User: An arginine, with its long, positively charged side chain, sits in a loop of ThiS, a bacterial thiamine biosynthesis protein. What makes an antibody Fv suit the surface around it?

The target sequence is: MHVVVNDSPLELAGDATVLELLRTLSVSPDRIAVEVNREIVPREDYGSRRLAEGDRIELITFVGGGEDA

The starting VH and VL are: VH: EVQLVESGGGLVQPGGSLRLSCAASGYTFEDYSMNWVRQAPGKGLEWVGDILIEYNIMNYNQNFKDRFTISRDKSKNTAYLQMNSLRAEDTAVYYCARAMGPGTPSKAMDYWGQGTLVTVSS VL: DIQMTQSPSSLSASVGDRVTITCRASESVIEDDVDLLNWFQQKPGKAPKLLIYSASSLQSGVPSRFSGSGSGTDFTLTISSLQPEDFATYYCHQEGNYPYAFGQGTKVEIK

Backbone model:
């Protein structure tokens, strides 16, 4: 399936989740906020939230990262 | 040929700000990640952060959270490191380095710039 | 965060010697069955140069006397026959998990 991430196209498997999207881009789920079609996806839902053809995803990096190391 | 050229280093007072540039040429800029790495005088290498150019996604070393911001301008084939609230311990040579790109599982830093010196002193 | 520890911190060897440098990660650096551990050479006043990526893959243009081995947390860089141009500091680097990290470096001096 084809989605748009931060205004750039990306091809994913047809049943990809938000977590699989983050893995494809090598993005830590602990350090980012995710919106799908202008709706915030809670971090606990990343593994279960399925993406669909044409979804618009915004990945927003937190200033100074997420959790402290 | 792949080339990376850092610029923007210089002398700055504590608490000041500086923006470094990394001009890239010889490859498709948006297909690769860019790293910033620094080296204090007489010290080892320290990873500052990276940016996935195409998607504008950044990751940072926690030591620099809140003070340093990585960005890019795809039309200029240039990555930036914005450094704020500078301290004496930020004195270092700052390198940009391209990660390996499509067709390999590695993101090892295969091409480096020459580095630019930042000196934070009164 | 993954801590990277190199041994030794420095060494002296003669031209023709076999040189071994070790790197230990505090946690596994494997992702998708690949050891994401790299080796760099740095000469004074110069940028680092990639030697080995993915634990054992030789970067293009690097002499075959350099090799990497190991898996998981324990890795080794070997120079099979030390040459005068191999005087440098060597760094391991992990990209298995953020934040990425370098070892503290190993300085190799030619006797």
């Amino acid at each position: 399936m084809h989605v748009v991430v931060n205004d750039s196209p990306l091809e994913l498997a047809g049943d990809a989740t938000v977590l699989e999207l983050l893995r494809t881009l090598s993005v830590s789920p602990d350090r980012i906020a995710v919106e799908v079609n202008r709706e915030i996806v809670p971090r606990e839902d990343y593994g279960s939230r399925r993406l669909a053809e044409g979804d618009r995803i915004e990945l927003i990096t937190f200033v100074g990262g997420g959790e402290d190391a | 040929e792949v080339q990376l050229v850092e610029s923007g280093g210089g002398l700055v007072q504590p608490g000041g700000s500086l923006r470094l540039s990394c001009a890239a040429s010889g490859y498709t800029f948006e297909d690769y990640s860019m790293n910033w790495v620094r080296q204090a005088p007489g010290k080892g290498l320290e990873w500052v952060g990276d940016i996935l150019i195409e998607y504008n996604i950044m990751n940072y070393n926690q030591n620099f959270k809140d003070r340093f911001t990585i960005s890019r301008d795809k039309s200029k084939n240039t990555a930036y490191l914005q450094m704020n609230s500078l301290r004496a311990e930020d004195t270092a040579v700052y390198y940009c380095a391209r990660a390996m790109g499509p067709g390999t599982p590695s993101k090892a830093m295969d091409y480096w710039g020459q580095g630019t010196l930042v000196t934070v002193s009164s | 965060d993954i801590q990277m520890t190199q041994s030794p911190s420095s060494l002296s060897a003669s031209v023709g010697d076999r040189v071994t440098i070790t790197c230990r990660a505090s946690e596994s650096v494997i992702e998708d069955d690949v050891d994401l551990l790299n080796w760099f050479q740095q000469k004074p006043g110069k940028a680092p140069k990639l030697l080995i990526y993915s634990a054992s893959s030789l970067q293009s243009g690097v002499p075959s006397r350099f090799s990497g081995s190991g898996s998981g947390t324990d890795f080794t860089l070997t120079i099979s026959s030390l040459q005068p141009e191999d005087f440098a500091t060597y760094y391991c680097h992990q990209e298995g998990n953020y934040p990425y990290a370098f070892g503290q470096g190993t300085k190799v001096e030619i006797k």

Reply: Every structure and binding outcome here is computed, with nothing measured. Numbering runs sequentially along each chain, and each mutant is compared with the parent, the best design so far. The starting Fv has no reliable placement on ThiS, so its contacts are unknown.

User: What about VH L52Q/I57D in CDR-H2 with VL Y98I/P99I in CDR-L3?

Reply: This mutant is predicted to bind worse. It also lacks a reliable placement, so contacts cannot explain the difference. The parent stays.

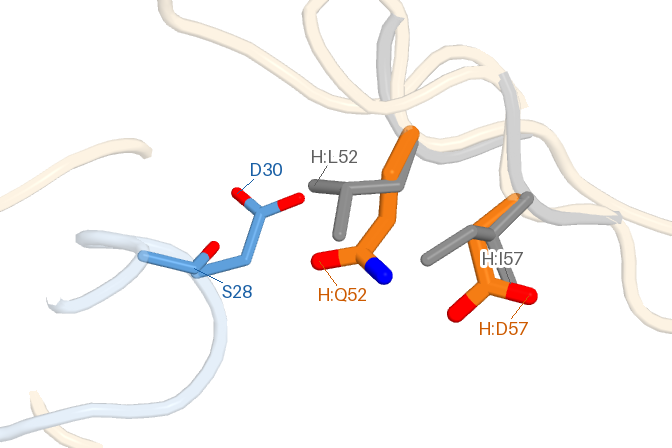
VH L52Q/I57D near target S28 and D30, with the old binder overlaid on the new pose; close-ups show old side chains gray, new ones orange and target residues blue. In every panel, a dashed line is a polar contact in that particular model; the description keeps to bonds found in a majority of the models.

User: And VL D32Q/Y98H, in CDR-L1 and CDR-L3?

Reply: The pair is predicted to be neutral. The pose remains uncertain, and neither mutation is kept.

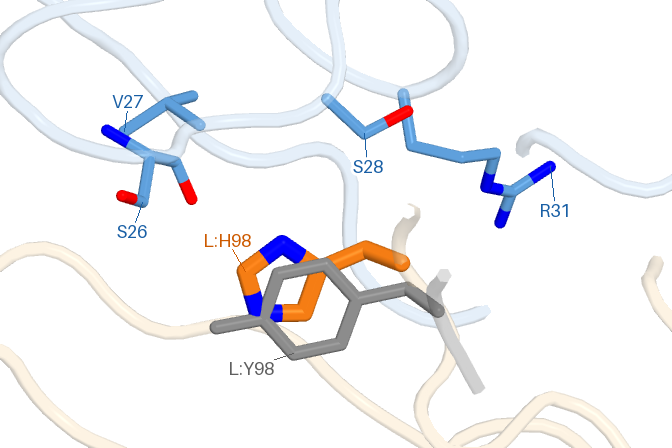
VL Y98H with target S26, V27, S28 and R31.

User: What happens with VH I57L and VL Y98T?

Reply: This is a far better predicted binder and becomes the parent. A defined pose appears, with VH L57 against target V27 and L59, and VL T98 grazing target S28. Leucine plausibly suits that hydrophobic patch, but isoleucine is hydrophobic too, so side-chain shape or the VL mutation may matter.

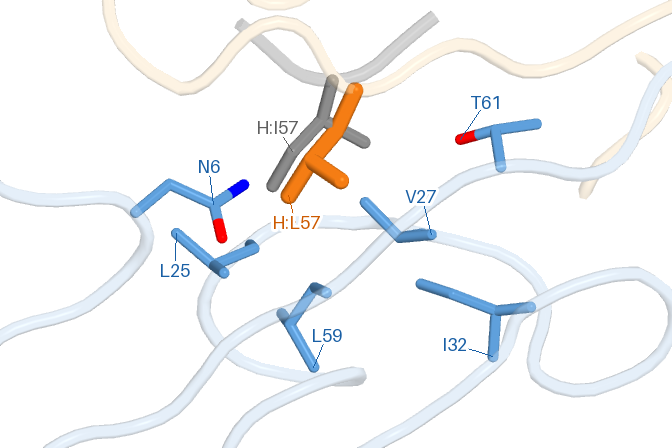
VH I57L with target V27, I32, L59 and T61.

User: Besides that VH L57 contact, VH N59 hydrogen-bonds to the backbone of target S26 and S28. How does VH L57Y/N59I fare?

Reply: It is predicted to be deleterious and is dropped. The pose becomes unreliable. Isoleucine cannot make asparagine's side-chain hydrogen bonds, and tyrosine may crowd the patch.

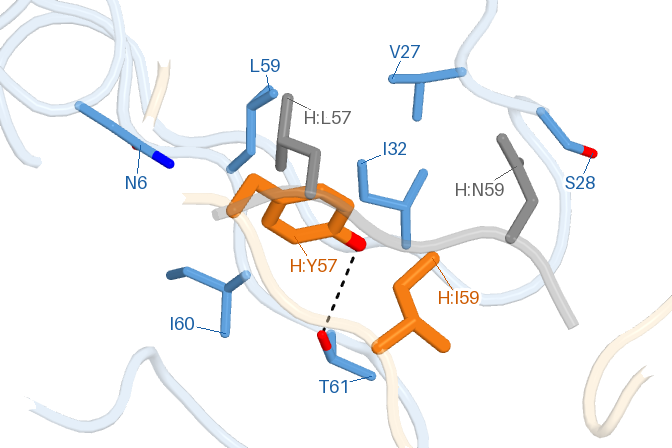
VH L57Y/N59I with target V27, S28, L59 and T61.

User: VH L52 rests against target L25, while VL T98 only brushes target S28. What of VH L52V with VL T98F?

Reply: The mutant is predicted to bind better, and both mutations carry forward. VL F98 lies across target S26, V27 and S28, while VH V52 lightly touches target L25, S26 and V27. Contact with target T61 shifts from packing by VH M58 to packing by VH L57. The ring's broader coverage may help, though its effect is not isolated.

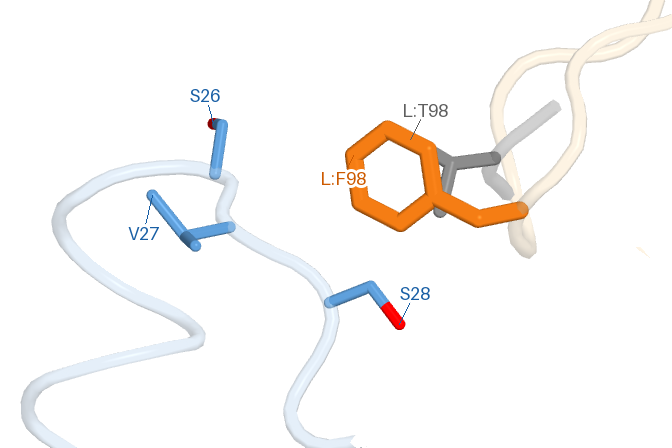
VL T98F with target S26, V27 and S28.

User: Consider VH V52I/E54Y/M58R/N59H. VH E54 hydrogen-bonds to target S8, and the VH M58 backbone to target T61; VH V52 and N59 sit as before.

Reply: It is a far poorer predicted binder, with no dependable pose, and is discarded. Bulkier side chains may overcrowd CDR-H2, and histidine may miss the backbone bonds that asparagine makes.

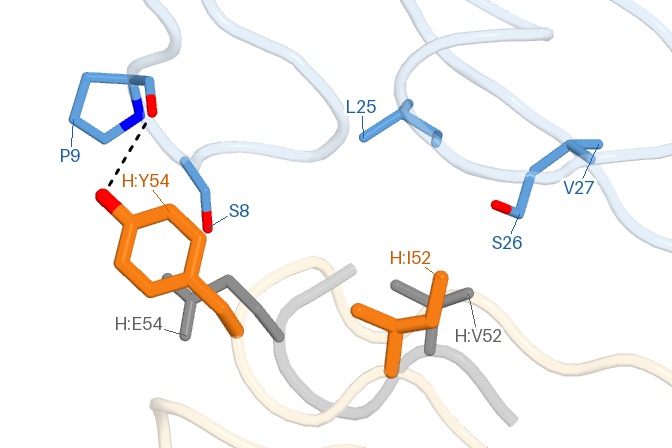
VH V52I/E54Y with target S8, P9, L25, S26 and V27.

User: What about VH E54N/N59K, changing those partners of target S8, S26 and S28?

Reply: This pair is predicted to be strongly deleterious, so the parent stays. The placement is again uncertain. Lysine is longer than asparagine and cannot accept a hydrogen bond, which may make it a poor match here.

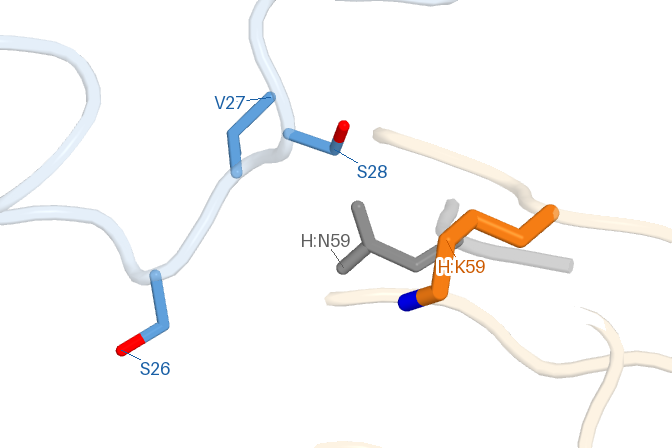
VH N59K with target S26, V27 and S28.

User: Take VH Y55F/N59D with VL E31P/Y100H. VH Y55 nestles against target V5, S8 and L25, bonding through its backbone to target N6 and through its side chain to the target P9 backbone. VH N59 holds its backbone bonds, while VL E31 and Y100 skim target R23 and S26, respectively.

Reply: The mutant is predicted to bind much worse and is set aside. No credible pose remains. Phenylalanine lacks tyrosine's hydroxyl and aspartate lacks asparagine's donor group, so lost hydrogen bonds are a possible cause, as are the VL mutations.

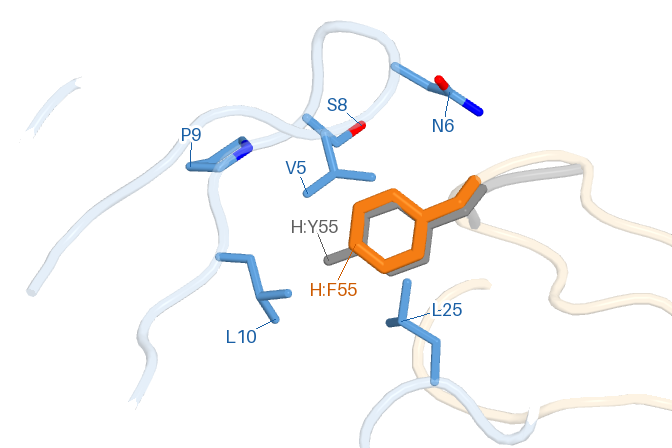
VH Y55F with target V5, N6, S8, P9 and L25.

User: How about VH E54K/L57V/T104G with VL S57T? VH E54 bonds to target S8, and VH L57 meets target V27, L59 and T61. VH T104 in CDR-H3 and VL S57 in CDR-L2 make no consistent contact.

Reply: The set is predicted to be beneficial and becomes the parent. VH K54 still leans on target S8, without the hydrogen bond. VH V57 keeps target V27 and L59, while VH M58 and Y60 now press against target T61. VH G104 and VL T57 still lack consistent contacts. The smaller valine may let its neighbors settle closer, but no single mutation can be credited.

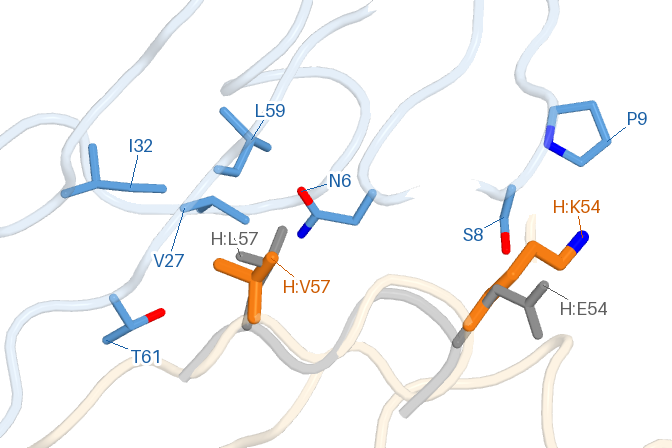
VH E54K/L57V with target S8, V27, L59 and T61.

User: VH Y55 now reaches target L10 as well, and VH K107 in CDR-H3 grazes target S26. What does VH Y55I/K107G do?

Reply: It is predicted to bind far worse and is not kept. VH I55 touches target V5, N6 and L25 and retains the backbone bond to N6, but loses target S8, L10 and the bond to P9. VH G107 has no lasting contact. Hydrophobicity alone probably cannot replace tyrosine's reach and hydroxyl.

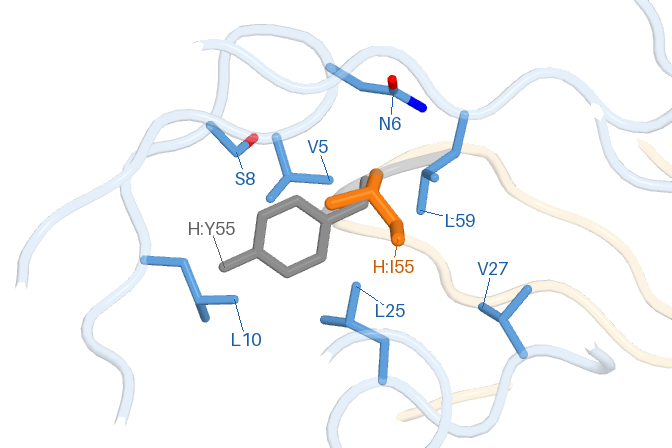
VH Y55I with target V5, N6, S8, L10 and L25.

User: And VH V57K with VL Y100V? The valine sits against target V27 and L59, and the tyrosine just reaches target S26.

Reply: This is a much poorer predicted binder, without a trustworthy pose, and is dropped. Placing a charge against hydrophobic residues is probably costly, though the VL mutation could contribute.

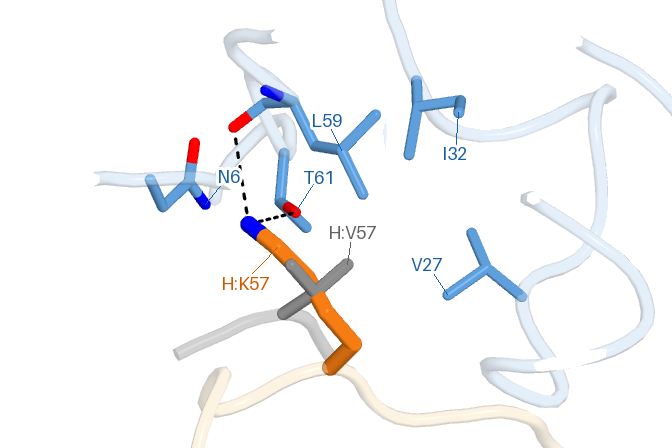
VH V57K with target V27, I32, L59 and T61.

User: VH K107 brushes target S26, and VL F98 covers target S26 through S28. How does VH K107R with VL F98T compare?

Reply: It is predicted to be strongly deleterious, and the parent stands. VH R107 keeps the same light contact, whereas VL T98 only grazes target S28. Losing the ring's coverage is the likelier cause, consistent with the earlier gain when phenylalanine arrived.

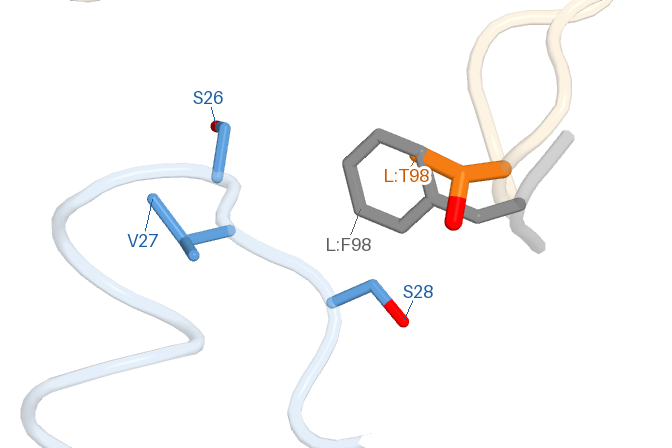
VL F98T with target S26, V27 and S28.

User: What about VH V52L/K54N? The valine skims target L25 through V27, and the lysine leans on target S8.

Reply: The mutant is predicted to bind worse and is not adopted. VH L52 sits more firmly against target L25 and V27, while VH N54 hardly reaches target S8. The weaker S8 contact may matter, or leucine may be slightly too bulky.

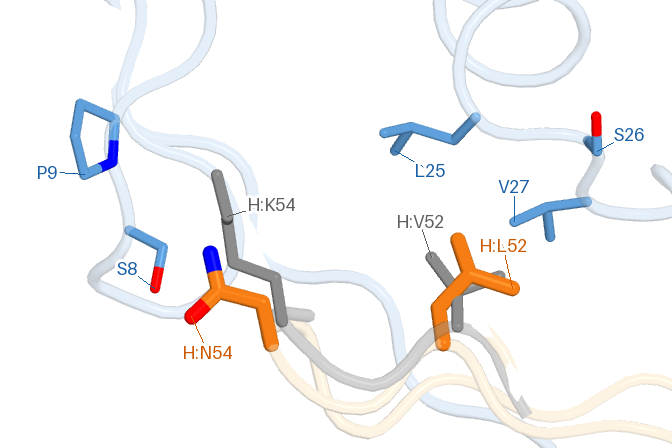
VH V52L/K54N with target S8, L25, S26 and V27.

User: What of VH Y55W/N59E, replacing the residues that bond to the target backbone at P9, S26 and S28?

Reply: The pair is predicted to be highly deleterious and is discarded. The pose turns uncertain. Tryptophan has a different shape and no hydroxyl, and glutamate cannot donate a hydrogen bond, so both may be mismatched.

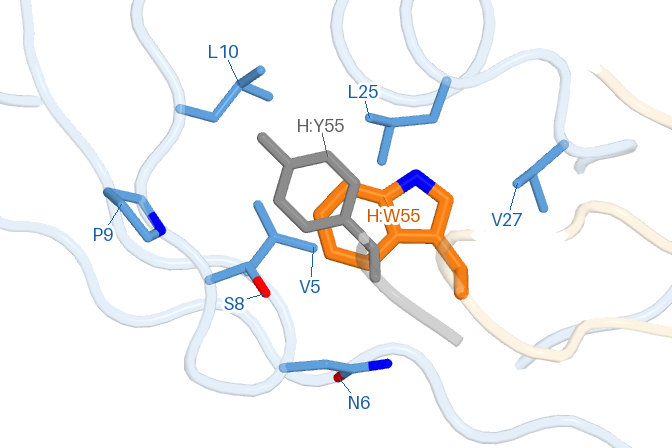
VH Y55W with target V5, S8, P9, L10 and L25.

User: Consider VH V52A/Y55H/M58L with VL F98M. VH M58 both bonds to and rests on target T61. VH V52, VH Y55 and VL F98 meet the target L25 to S28 stretch, with the tyrosine also spanning the V5 to L10 region.

Reply: It is a far poorer predicted binder with no reliable placement, so nothing carries forward. Shrinking several side chains may leave gaps, but the causes cannot be separated.

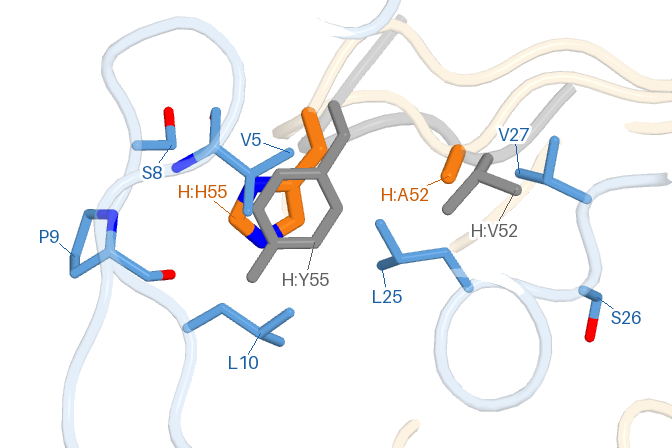
VH V52A/Y55H with target V5, S8, P9, L25 and V27.

User: And VH V52I/K54Y/Y55K/M58R, where the old residues meet target L25 through V27, S8, the V5 to L10 region and T61?

Reply: This mutant is predicted to bind much worse and is dropped. Its pose is uncertain too. Lysine in tyrosine's place would bring a charge near target V5, L10 and L25, one plausible cost among several.

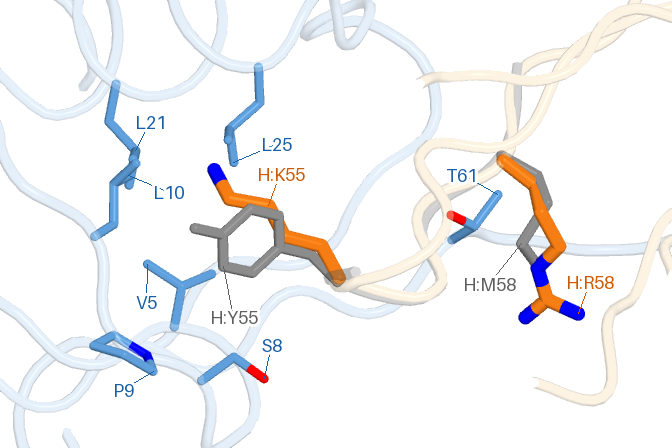
VH Y55K/M58R, overlaid on the parent's pose, with target V5, L10, L25 and T61.

User: Which design is best overall?

Reply: The one carrying VH L52V/E54K/I57V/T104G and VL S57T/Y98F. It is a far better predicted binder than the start and has a confidently modelled interface.

Its sequences are: VH: EVQLVESGGGLVQPGGSLRLSCAASGYTFEDYSMNWVRQAPGKGLEWVGDIVIKYNVMNYNQNFKDRFTISRDKSKNTAYLQMNSLRAEDTAVYYCARAMGPGGPSKAMDYWGQGTLVTVSS VL: DIQMTQSPSSLSASVGDRVTITCRASESVIEDDVDLLNWFQQKPGKAPKLLIYSASTLQSGVPSRFSGSGSGTDFTLTISSLQPEDFATYYCHQEGNFPYAFGQGTKVEIK

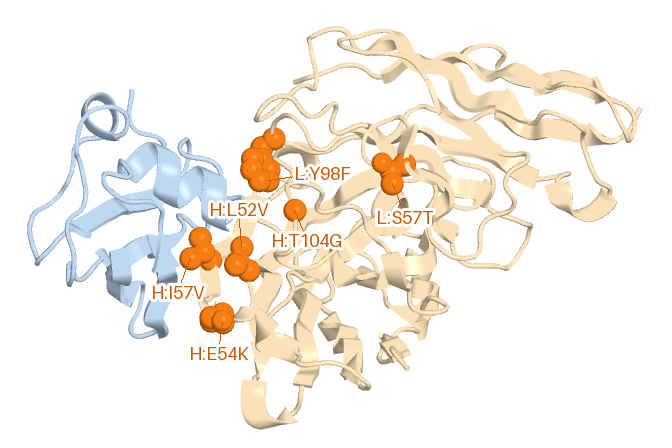
The whole final complex, with the target pale blue, the binder pale orange and side chains that differ from the start as orange spheres.

User: So what does ThiS want from a binder?

Reply: The predictions favor an interface centered on CDR-H2. Tyrosine at VH 55 covers target V5, S8, L10 and L25 and bonds to N6 and P9. Asparagine at VH 59 bonds to the backbone of target S26 and S28. Every mutant replacing either is a poorer predicted binder, although each carries other mutations too.

They also favor valine or leucine at VH 57 against target V27 and L59, a compact valine at VH 52, a side chain that reaches target S8 from VH 54, and phenylalanine at VL 98 over target S26 through S28.

Around this core, VH M58 and framework Y60 meet target T61, and framework T69 meets target V63. The loop arginine, target R31, hydrogen-bonds to VH Q62 and forms a salt bridge with VH D66, while VL E31 pairs with target R23. No mutant tests the framework contacts.

The predictions favor avoiding charge or a large ring at VH 57, a small side chain at VL 98, and replacements that give up the hydrogen bonds of VH Y55 and N59.